# Fitting a Minibinder to a Bacterial Heavy Metal Transporter

A surface rich in glycine, alanine and other small residues poses a particular chemical problem: it offers few large side chains to grip, and its polar backbone groups must give up water if they are covered. The site considered here, on a bacterial heavy metal transporter, is such a surface, with a pair of cysteines and several charged residues as well. The binder is a helical protein of 72 residues.

Target sequence: MSNEGPHTASYLVDGMTCNGCVRSVTAALNRALPDLGVNVSLADGTVTVSGRHTPEQVAAAVEDAGFDYTGPAAG

Starting binder sequence: SLELLRAVWREARRRAGRLVREHPVDEVMVEGVEMYREMRRAAPSLGPEEYRRRVEEFRRRVEAIIEAAARQ

Structure prediction before any mutation:
């Protein structure tokens, strides 16, 4: 089996400028990843996802909400 | 291709974001996002000419919402 700790990763999102953006991105991630923990940080321009997921799932949800996925945050 | 829609939306998003920082009208951004999402879902079923027409309509509607909120 893979040597995995908790699946928590952060991703960079461009274009979030207000709490309305945060609410919209949060809703999109909750729709795409319904059983996972999701935190959106306006100040950092990031989303943090807890639980098994792929970066592609995060990118698709972020882009669906009209914001710009620009890759994983610092590793 | 979503490039035209995305370009139009990014500009509208920047304008709405500046407005929200000056006025507490977060709902303008939420409404704009929902209009974008609907257009994004519809775009694959549109021919090129109809797509362009719908994107221009989207631009006008989003700009109108932003301008109306700025007058509040």
């Amino acid at each position: 089996m893979s040597n995995e700790g908790p699946h928590t990763a952060s991703y960079l999102v461009d274009g979030m400028t207000c709490n309305g953006c945060v609410r919209s991105v949060t809703a999109a991630l909750n729709r795409a990843l319904p059983d996972l923990g999701v935190n959106v940080s306006l100040a950092d321009g990031t989303v943090t996802v807890s639980g098994r997921h792929t970066p592609e799932q995060v990118a698709a949800a972020v882009e669906d909400a009209g914001f710009d996925y620009t890759g994983p945050a610092a590793g | 291709s979503l490039e035209l829609l995305r370009a139009v939306w990014r500009e509208a998003r920047r304008r709405a974001g500046r407005l929200v920082r000056e006025h507490p009208v977060d709902e303008v951004m939420v409404e704009g996002v929902e209009m974008y999402r609907e257009m994004r879902r519809a775009a694959p079923s549109l021919g090129p000419e109809e797509y362009r027409r719908r994107v221009e309509e989207f631009r006008r509607r989003v700009e109108a919402i932003i301008e109306a909120a700025a007058r509040q």

Every structure and outcome below is computed, and none is measured in an assay. Each mutant is made from the working design, the best sequence up to that point, and is compared with it.

## 1. D26->W

Against the target, the D26->W form is predicted to perform far worse than the starting design. Binder D26, in helix 2, rests against target N19 and G20, whereas the tryptophan mutant cannot be placed on the target with confidence. A bulky indole probably cannot fit where the short aspartate approaches the target backbone. D26 stays.

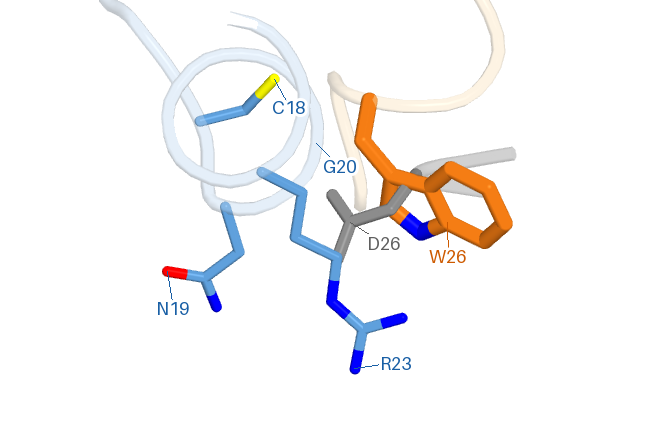
D26->W is shown near target C18, N19, G20 and R23, with the old side chain in gray, the new one in orange and target residues in blue. Only one of the repeated predictions is pictured each time, with dashes for its possible hydrogen bonds; a bond that most other predictions lack is treated as absent in the text.

## 2. V33->A and R40->K

With V33->A and R40->K introduced, the computed affinity falls sharply. Binder V33 normally sits against target S24, A65 and F67, and binder R40 against target D64, but the mutant has no reliable binding geometry. Alanine may leave a cavity, and lysine lacks the broad guanidinium group of arginine. Because the substitutions come together, neither can be assigned the loss, and both are discarded.

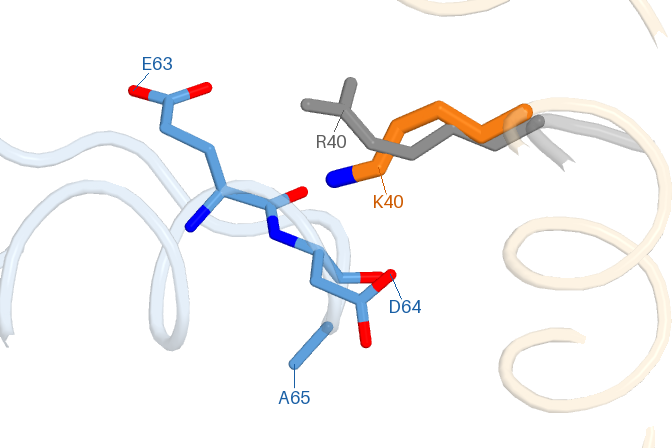
R40->K is shown near target E63, D64 and A65, with the mutant laid onto the earlier design's pose.

## 3. R13->L

The substitution is R13->L, and predicted affinity worsens. Binder R13, in helix 1, hydrogen bonds to the backbone of target G66, lies against F67 and forms a salt bridge with D68. Leucine still touches target F67 and makes a backbone hydrogen bond to T17, but gives up the polar contacts of arginine. Elsewhere, binder R40 gains a hydrogen bond to the backbone of target E63, while binder M29 loses target C21. The gains apparently fail to cover the losses, and R13 stays.

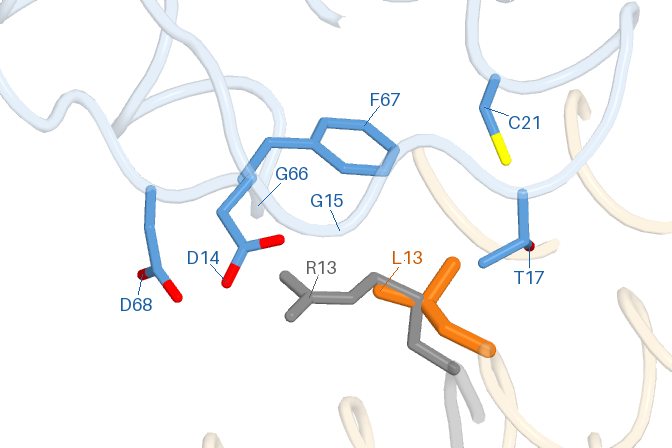
R13->L is shown with target residues including T17, G66, F67 and D68.

## 4. R40->Q

R40->Q weakens the modelled affinity for the target. Binder R40 lies against target D64, and glutamine removes a positive charge beside that acidic residue. Lost attraction is a plausible cause, although the mutant's placement is too uncertain to confirm it. The starting sequence remains the working design.

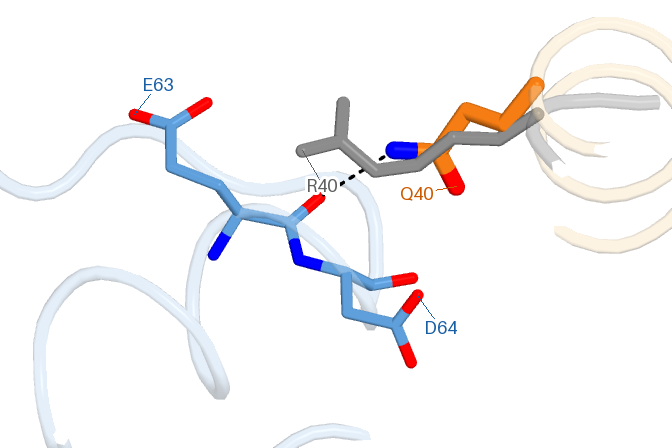
R40->Q is shown beside target E63 and D64.

## 5. A16->V

The A16->V mutant is expected to bind the target better. Neither alanine nor valine at this helix 1 position makes a lasting contact with the target, so the contacts do not explain the gain. An effect on the binder's own packing is one possibility. V16 is carried forward into the working design.

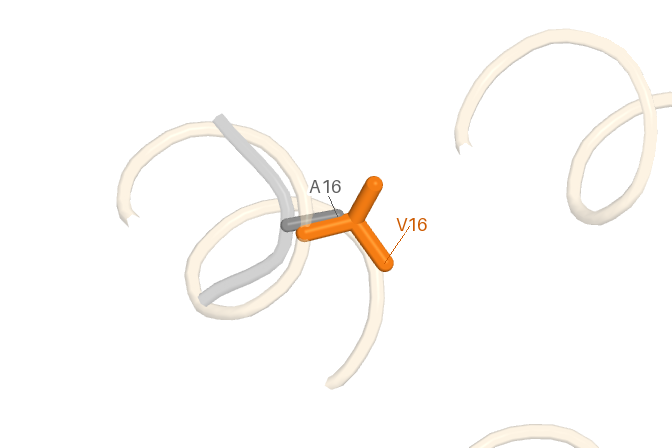
A16->V is shown, with no target residue close enough to be drawn.

## 6. Y36->N

Against the target, the Y36->N form is predicted to perform far worse than the working design. Binder Y36 covers target A65 and G66. Asparagine instead touches target D64 and hydrogen bonds to its backbone, and the whole binder shifts. Binder M29 now reaches target A27, and binder R40 meets target A60 and pairs with D64. However, binder R6 loses its salt bridge to target E63, and binder W9 loses its hold on target G66. The flat tyrosine ring seems to help keep the binder in register, and it is retained.

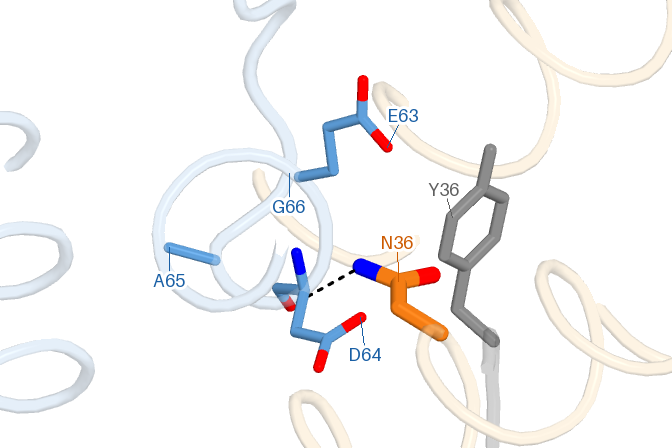
Y36->N is shown near target E63, D64, A65 and G66, with the old binder laid onto the new pose.

## 7. W9->T

With W9->T introduced, the computed affinity drops steeply. Binder W9 lies against target G66 and hydrogen bonds to its backbone, while the threonine mutant yields no trustworthy complex. Glycine leaves its backbone exposed, and an indole can both cover that surface and donate a hydrogen bond to it. Threonine is probably too short for either role, so W9 stays.

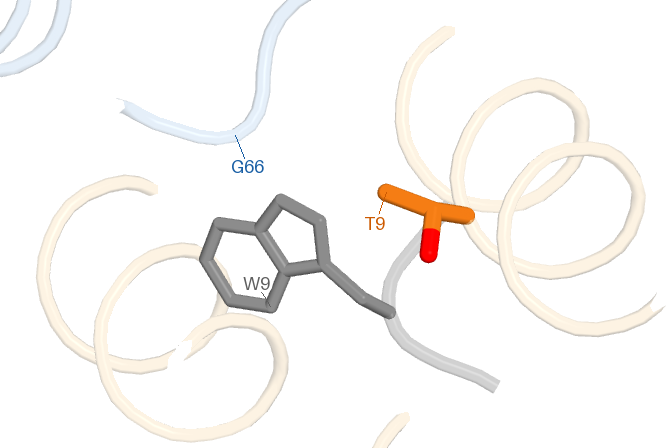
W9->T is shown beside target G66.

## 8. W9->N

The next substitution is W9->N, and predicted affinity worsens greatly. Asparagine has an NH donor that might in principle replace the indole's bond to target G66, yet the binder again finds no dependable position. Together with the threonine mutant, this suggests that a donor is insufficient without the reach and area of tryptophan. The working design is unchanged.

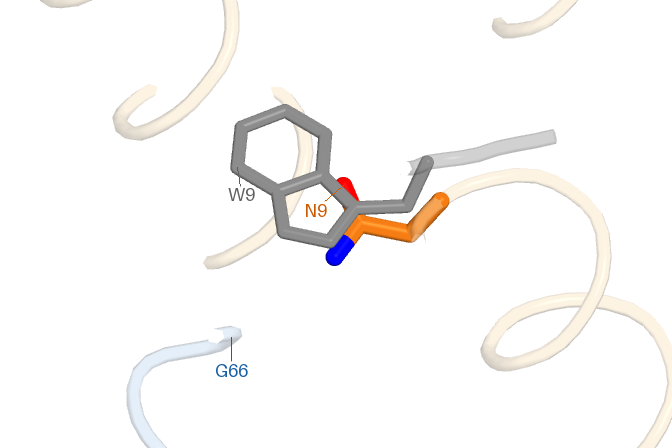
W9->N is shown beside target G66.

## 9. M29->Y

M29->Y severely weakens the modelled affinity. Binder M29 nestles against target C18, G20 and C21, where a flexible, unbranched thioether can adapt to the cysteines. No convincing arrangement emerges with tyrosine, whose rigid ring may be too wide for this space. M29 is kept.

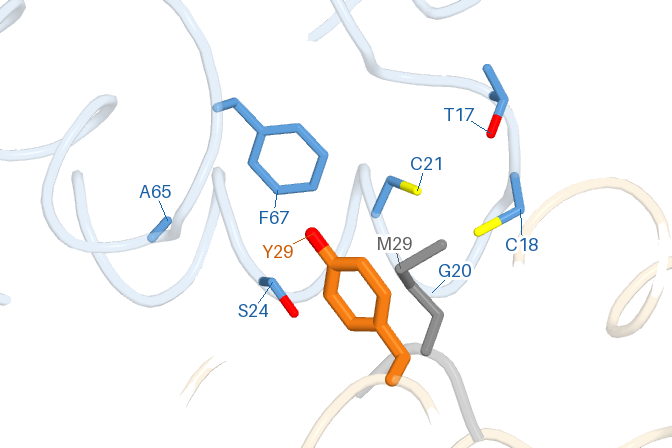
M29->Y is shown with target residues including C18, G20, C21 and F67.

## 10. V33->N

The V33->N mutant is expected to bind far worse. Binder V33 occupies a mostly nonpolar patch formed by target S24, A65 and F67. Asparagine is similar in size, but burying its amide without good hydrogen bond partners would be costly. This remains an inference, since the mutant's contacts cannot be assigned reliably. V33 stays.

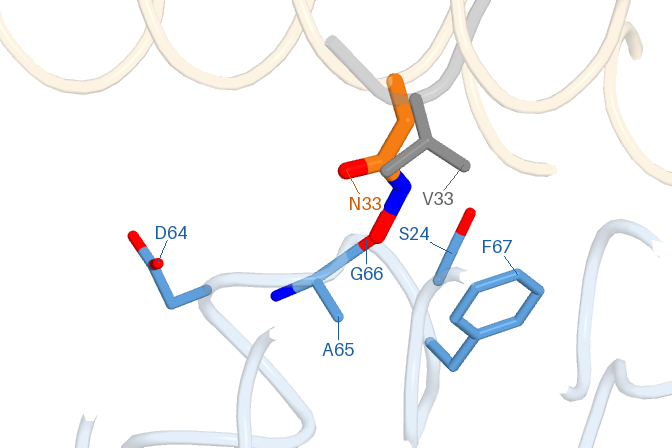
V33->N is shown with target S24, D64, A65, G66 and F67.

## 11. R13->I

Against the target, the R13->I form is predicted to perform far better than the working design. Isoleucine gives up the bonds to target G66 and D68, keeps contact with F67 and adds G15. Farther away, binder V25 meets target C18, and binder D26 gains hydrogen bonds to the backbone of target N19 and G20.

Hydrophobicity alone is an unlikely explanation, because leucine fares worse than arginine in mutant 3. The beta-branched shape may let the binder seat more closely, although V16, absent from the leucine mutant, could also matter. I13 joins V16 in the working design.

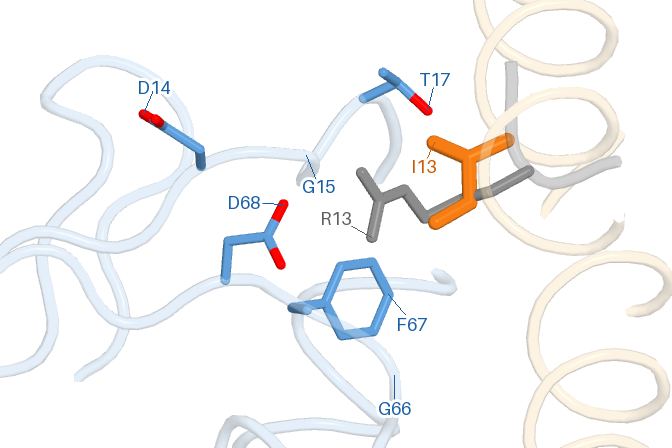
R13->I is shown with target residues including G15, G66, F67 and D68.

## 12. I13->R and V20->A

With I13->R and V20->A introduced, the computed affinity rises. The restored binder R13 leaves target G15, still touches F67 and recovers its bonds to G66 and D68. Binder V20 touches target C18, whereas A20 has no persistent target contact.

This sequence differs from mutant 5 only by V20->A, so that substitution is beneficial when position 13 is arginine. Perhaps the smaller side chain allows binder V25 and D26 to keep their new contacts while arginine makes its own. Isoleucine with A20 is untested. The working design now carries V16, A20 and the original R13.

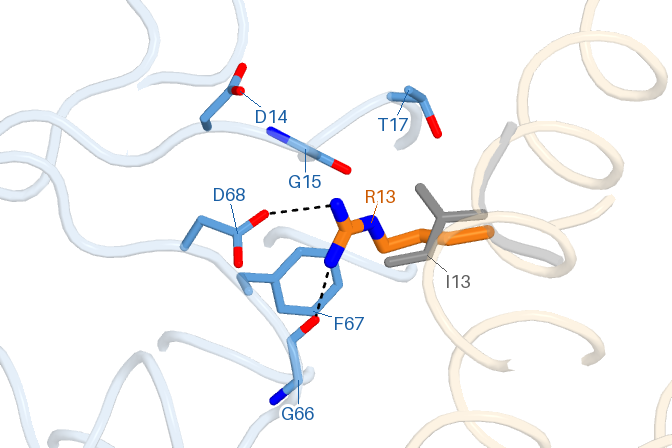
I13->R is shown with target residues including G15, G66, F67 and D68.

## 13. R37->E

The substitution is R37->E, and predicted affinity worsens greatly. Binder R37 lies against target D64 and A65 and forms a salt bridge with D64, despite the nearby positive charge of target R31. Glutamate settles on no target residue, not even R31. Binder R40 now lies near target R31, binder E27 loses its salt bridge to target R23, and binder V30 leaves target G20 and R23. Pairing with target D64 appears to outweigh the repulsion, and R37 is retained.

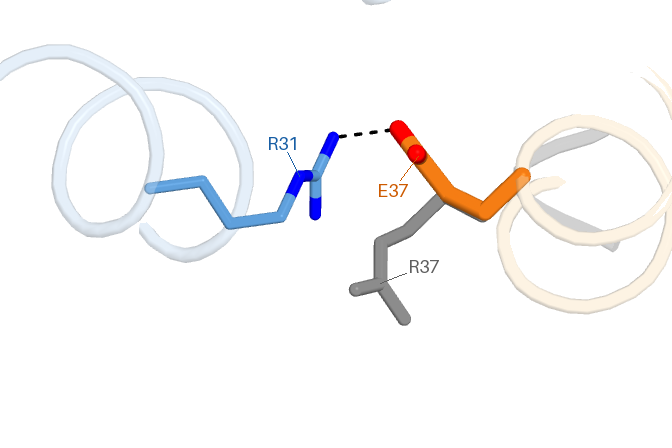
R37->E is shown near target R31, with the old binder laid onto the new pose.

## 14. R18->E

R18->E leaves the modelled affinity about as it is. Binder position 18 has no stable contact with the target in either form, which probably explains why it tolerates a reversal of charge. Binder Y36 loses contact with target A65 at no evident cost. The substitution is not carried forward.

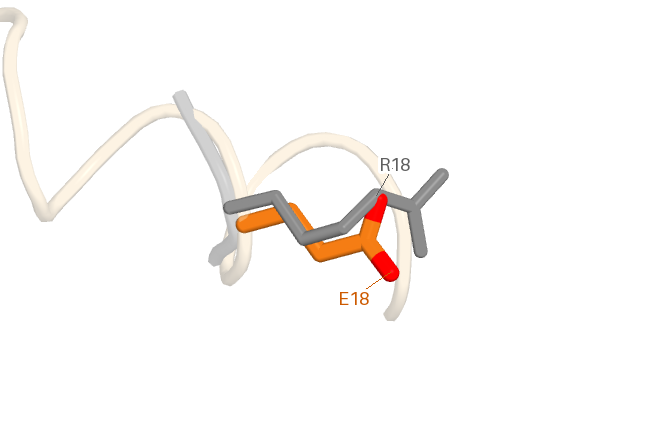
R18->E is shown, with no target residue close enough to be drawn.

## 15. G17->F and D26->E

The mutant with G17->F and D26->E is expected to bind far worse. Binder G17 only grazes target T17, while phenylalanine presses against it. Binder E26 still touches target N19 and G20 and adds a salt bridge to R23, but lacks the hydrogen bonds that aspartate makes to their backbone. Binder Y36 also loses target A65.

Aspartate suits the free backbone NH groups at the start of a helix, as here on the target, and an extra methylene may spoil that geometry. Crowding by phenylalanine could also be responsible. Neither substitution is kept.

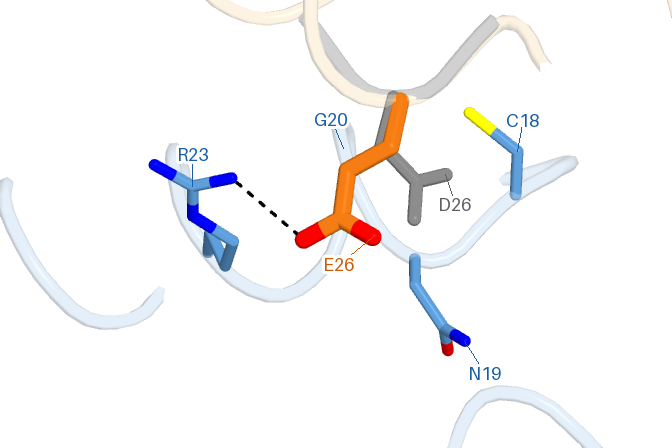
D26->E is shown with target C18, N19, G20 and R23.

## 16. E27->Y and V30->Q

Against the target, the form with E27->Y and V30->Q is predicted to perform worse than the working design. Tyrosine forfeits the salt bridge from binder E27 to target R23 and finds no lasting replacement. Binder Q30, like valine, touches target G20 and R23. Meanwhile, binder V25 loses target C18, and binder D26 loses its hydrogen bond to target N19. The missing polar contacts may account for the decline, but the substitutions cannot be judged separately. Both are discarded.

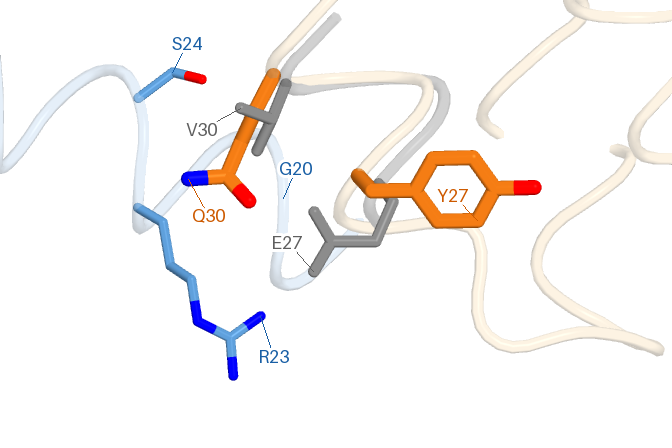
V30->Q and E27->Y are shown with target G20, R23 and S24.

## 17. M29->H

With M29->H introduced, the computed affinity falls sharply. The fit of binder M29 against target C18, G20 and C21 gives way to a poorly defined complex. Histidine is smaller than tyrosine, yet it too is a rigid ring with a polar group, which suggests that this position prefers a pliable, nonpolar chain. M29 stays.

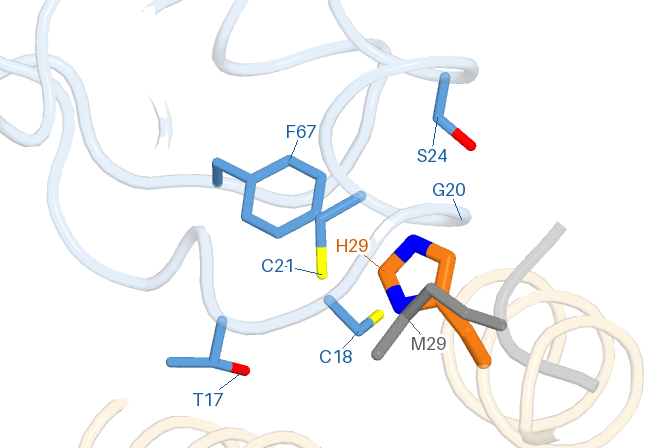
M29->H is shown with target residues including C18, G20, C21 and F67.

## 18. R10->H

The substitution is R10->H, and predicted affinity is roughly maintained. Binder R10 forms a salt bridge with target D68, which histidine only brushes. That bridge seems dispensable, possibly because binder R13 also pairs with target D68. With no clear gain, the working design keeps R10.

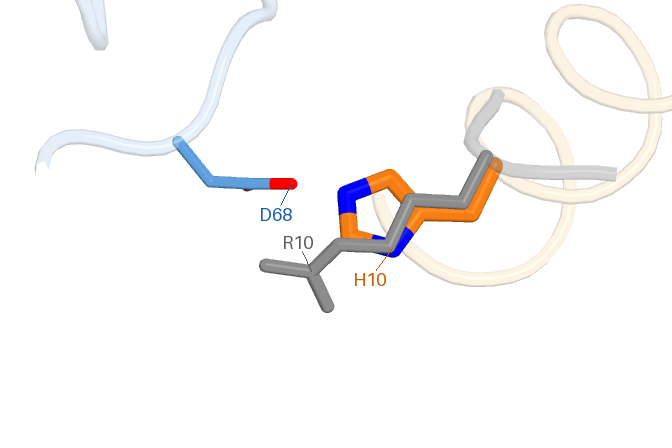
R10->H is shown beside target D68.

## 19. V30->I

The V30->I mutant is expected to bind about as well as the working design. Both side chains rest on target G20 and R23, and binder Y36 again loses target A65 without an apparent penalty. There seems to be room for the extra carbon but little benefit from it, so V30 stays.

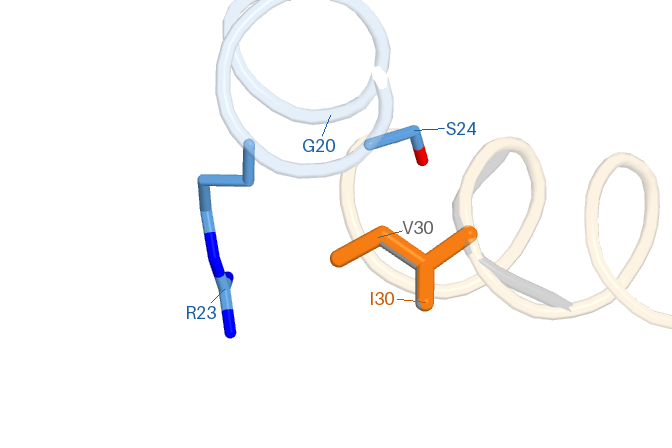
V30->I is shown with target G20, R23 and S24.

## The best design

Mutant 12 is the best of the series and is predicted to bind far better than the start, with a confidently modelled interface. Its net substitutions are A16->V and V20->A, and neither new side chain makes a persistent contact with the target.

Final binder sequence: SLELLRAVWREARRRVGRLAREHPVDEVMVEGVEMYREMRRAAPSLGPEEYRRRVEEFRRRVEAIIEAAARQ

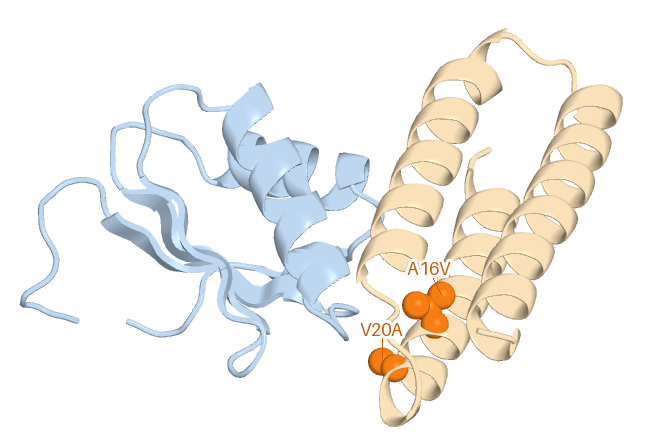
The whole final complex is shown with the target in pale blue, the binder in pale orange and the side chains that differ from the start as orange spheres.

## What this target wants from a binder

The predictions favor close fitting over the target's small residues. Binder W9 and Y36 supply broad aromatic surfaces around target G66, flexible binder M29 fits against target C18 and C21, and compact, nonpolar binder V33 meets target S24, A65 and F67. Small polar replacements at binder positions 9, 33 and 36 are strongly disfavored, as are the rings tried at 29.

Around this center, the predictions favor a short carboxylate at binder position 26 for the backbone of target N19 and G20, and arginines at binder positions 37 and 40 for target D64. Bulk at 26, a negative charge at 37 and loss of charge at 40 are best avoided. Binder E27 may help through target R23, though it is never varied alone. At binder position 13, arginine or isoleucine can serve against target F67, with the result apparently depending on the neighboring residues.

Binder positions 10, 18 and 30 tolerate the single substitutions tried. The predictions also favor valine at binder position 16 and, alongside R13, alanine at 20, so residues just outside the interface deserve attention as well as those within it.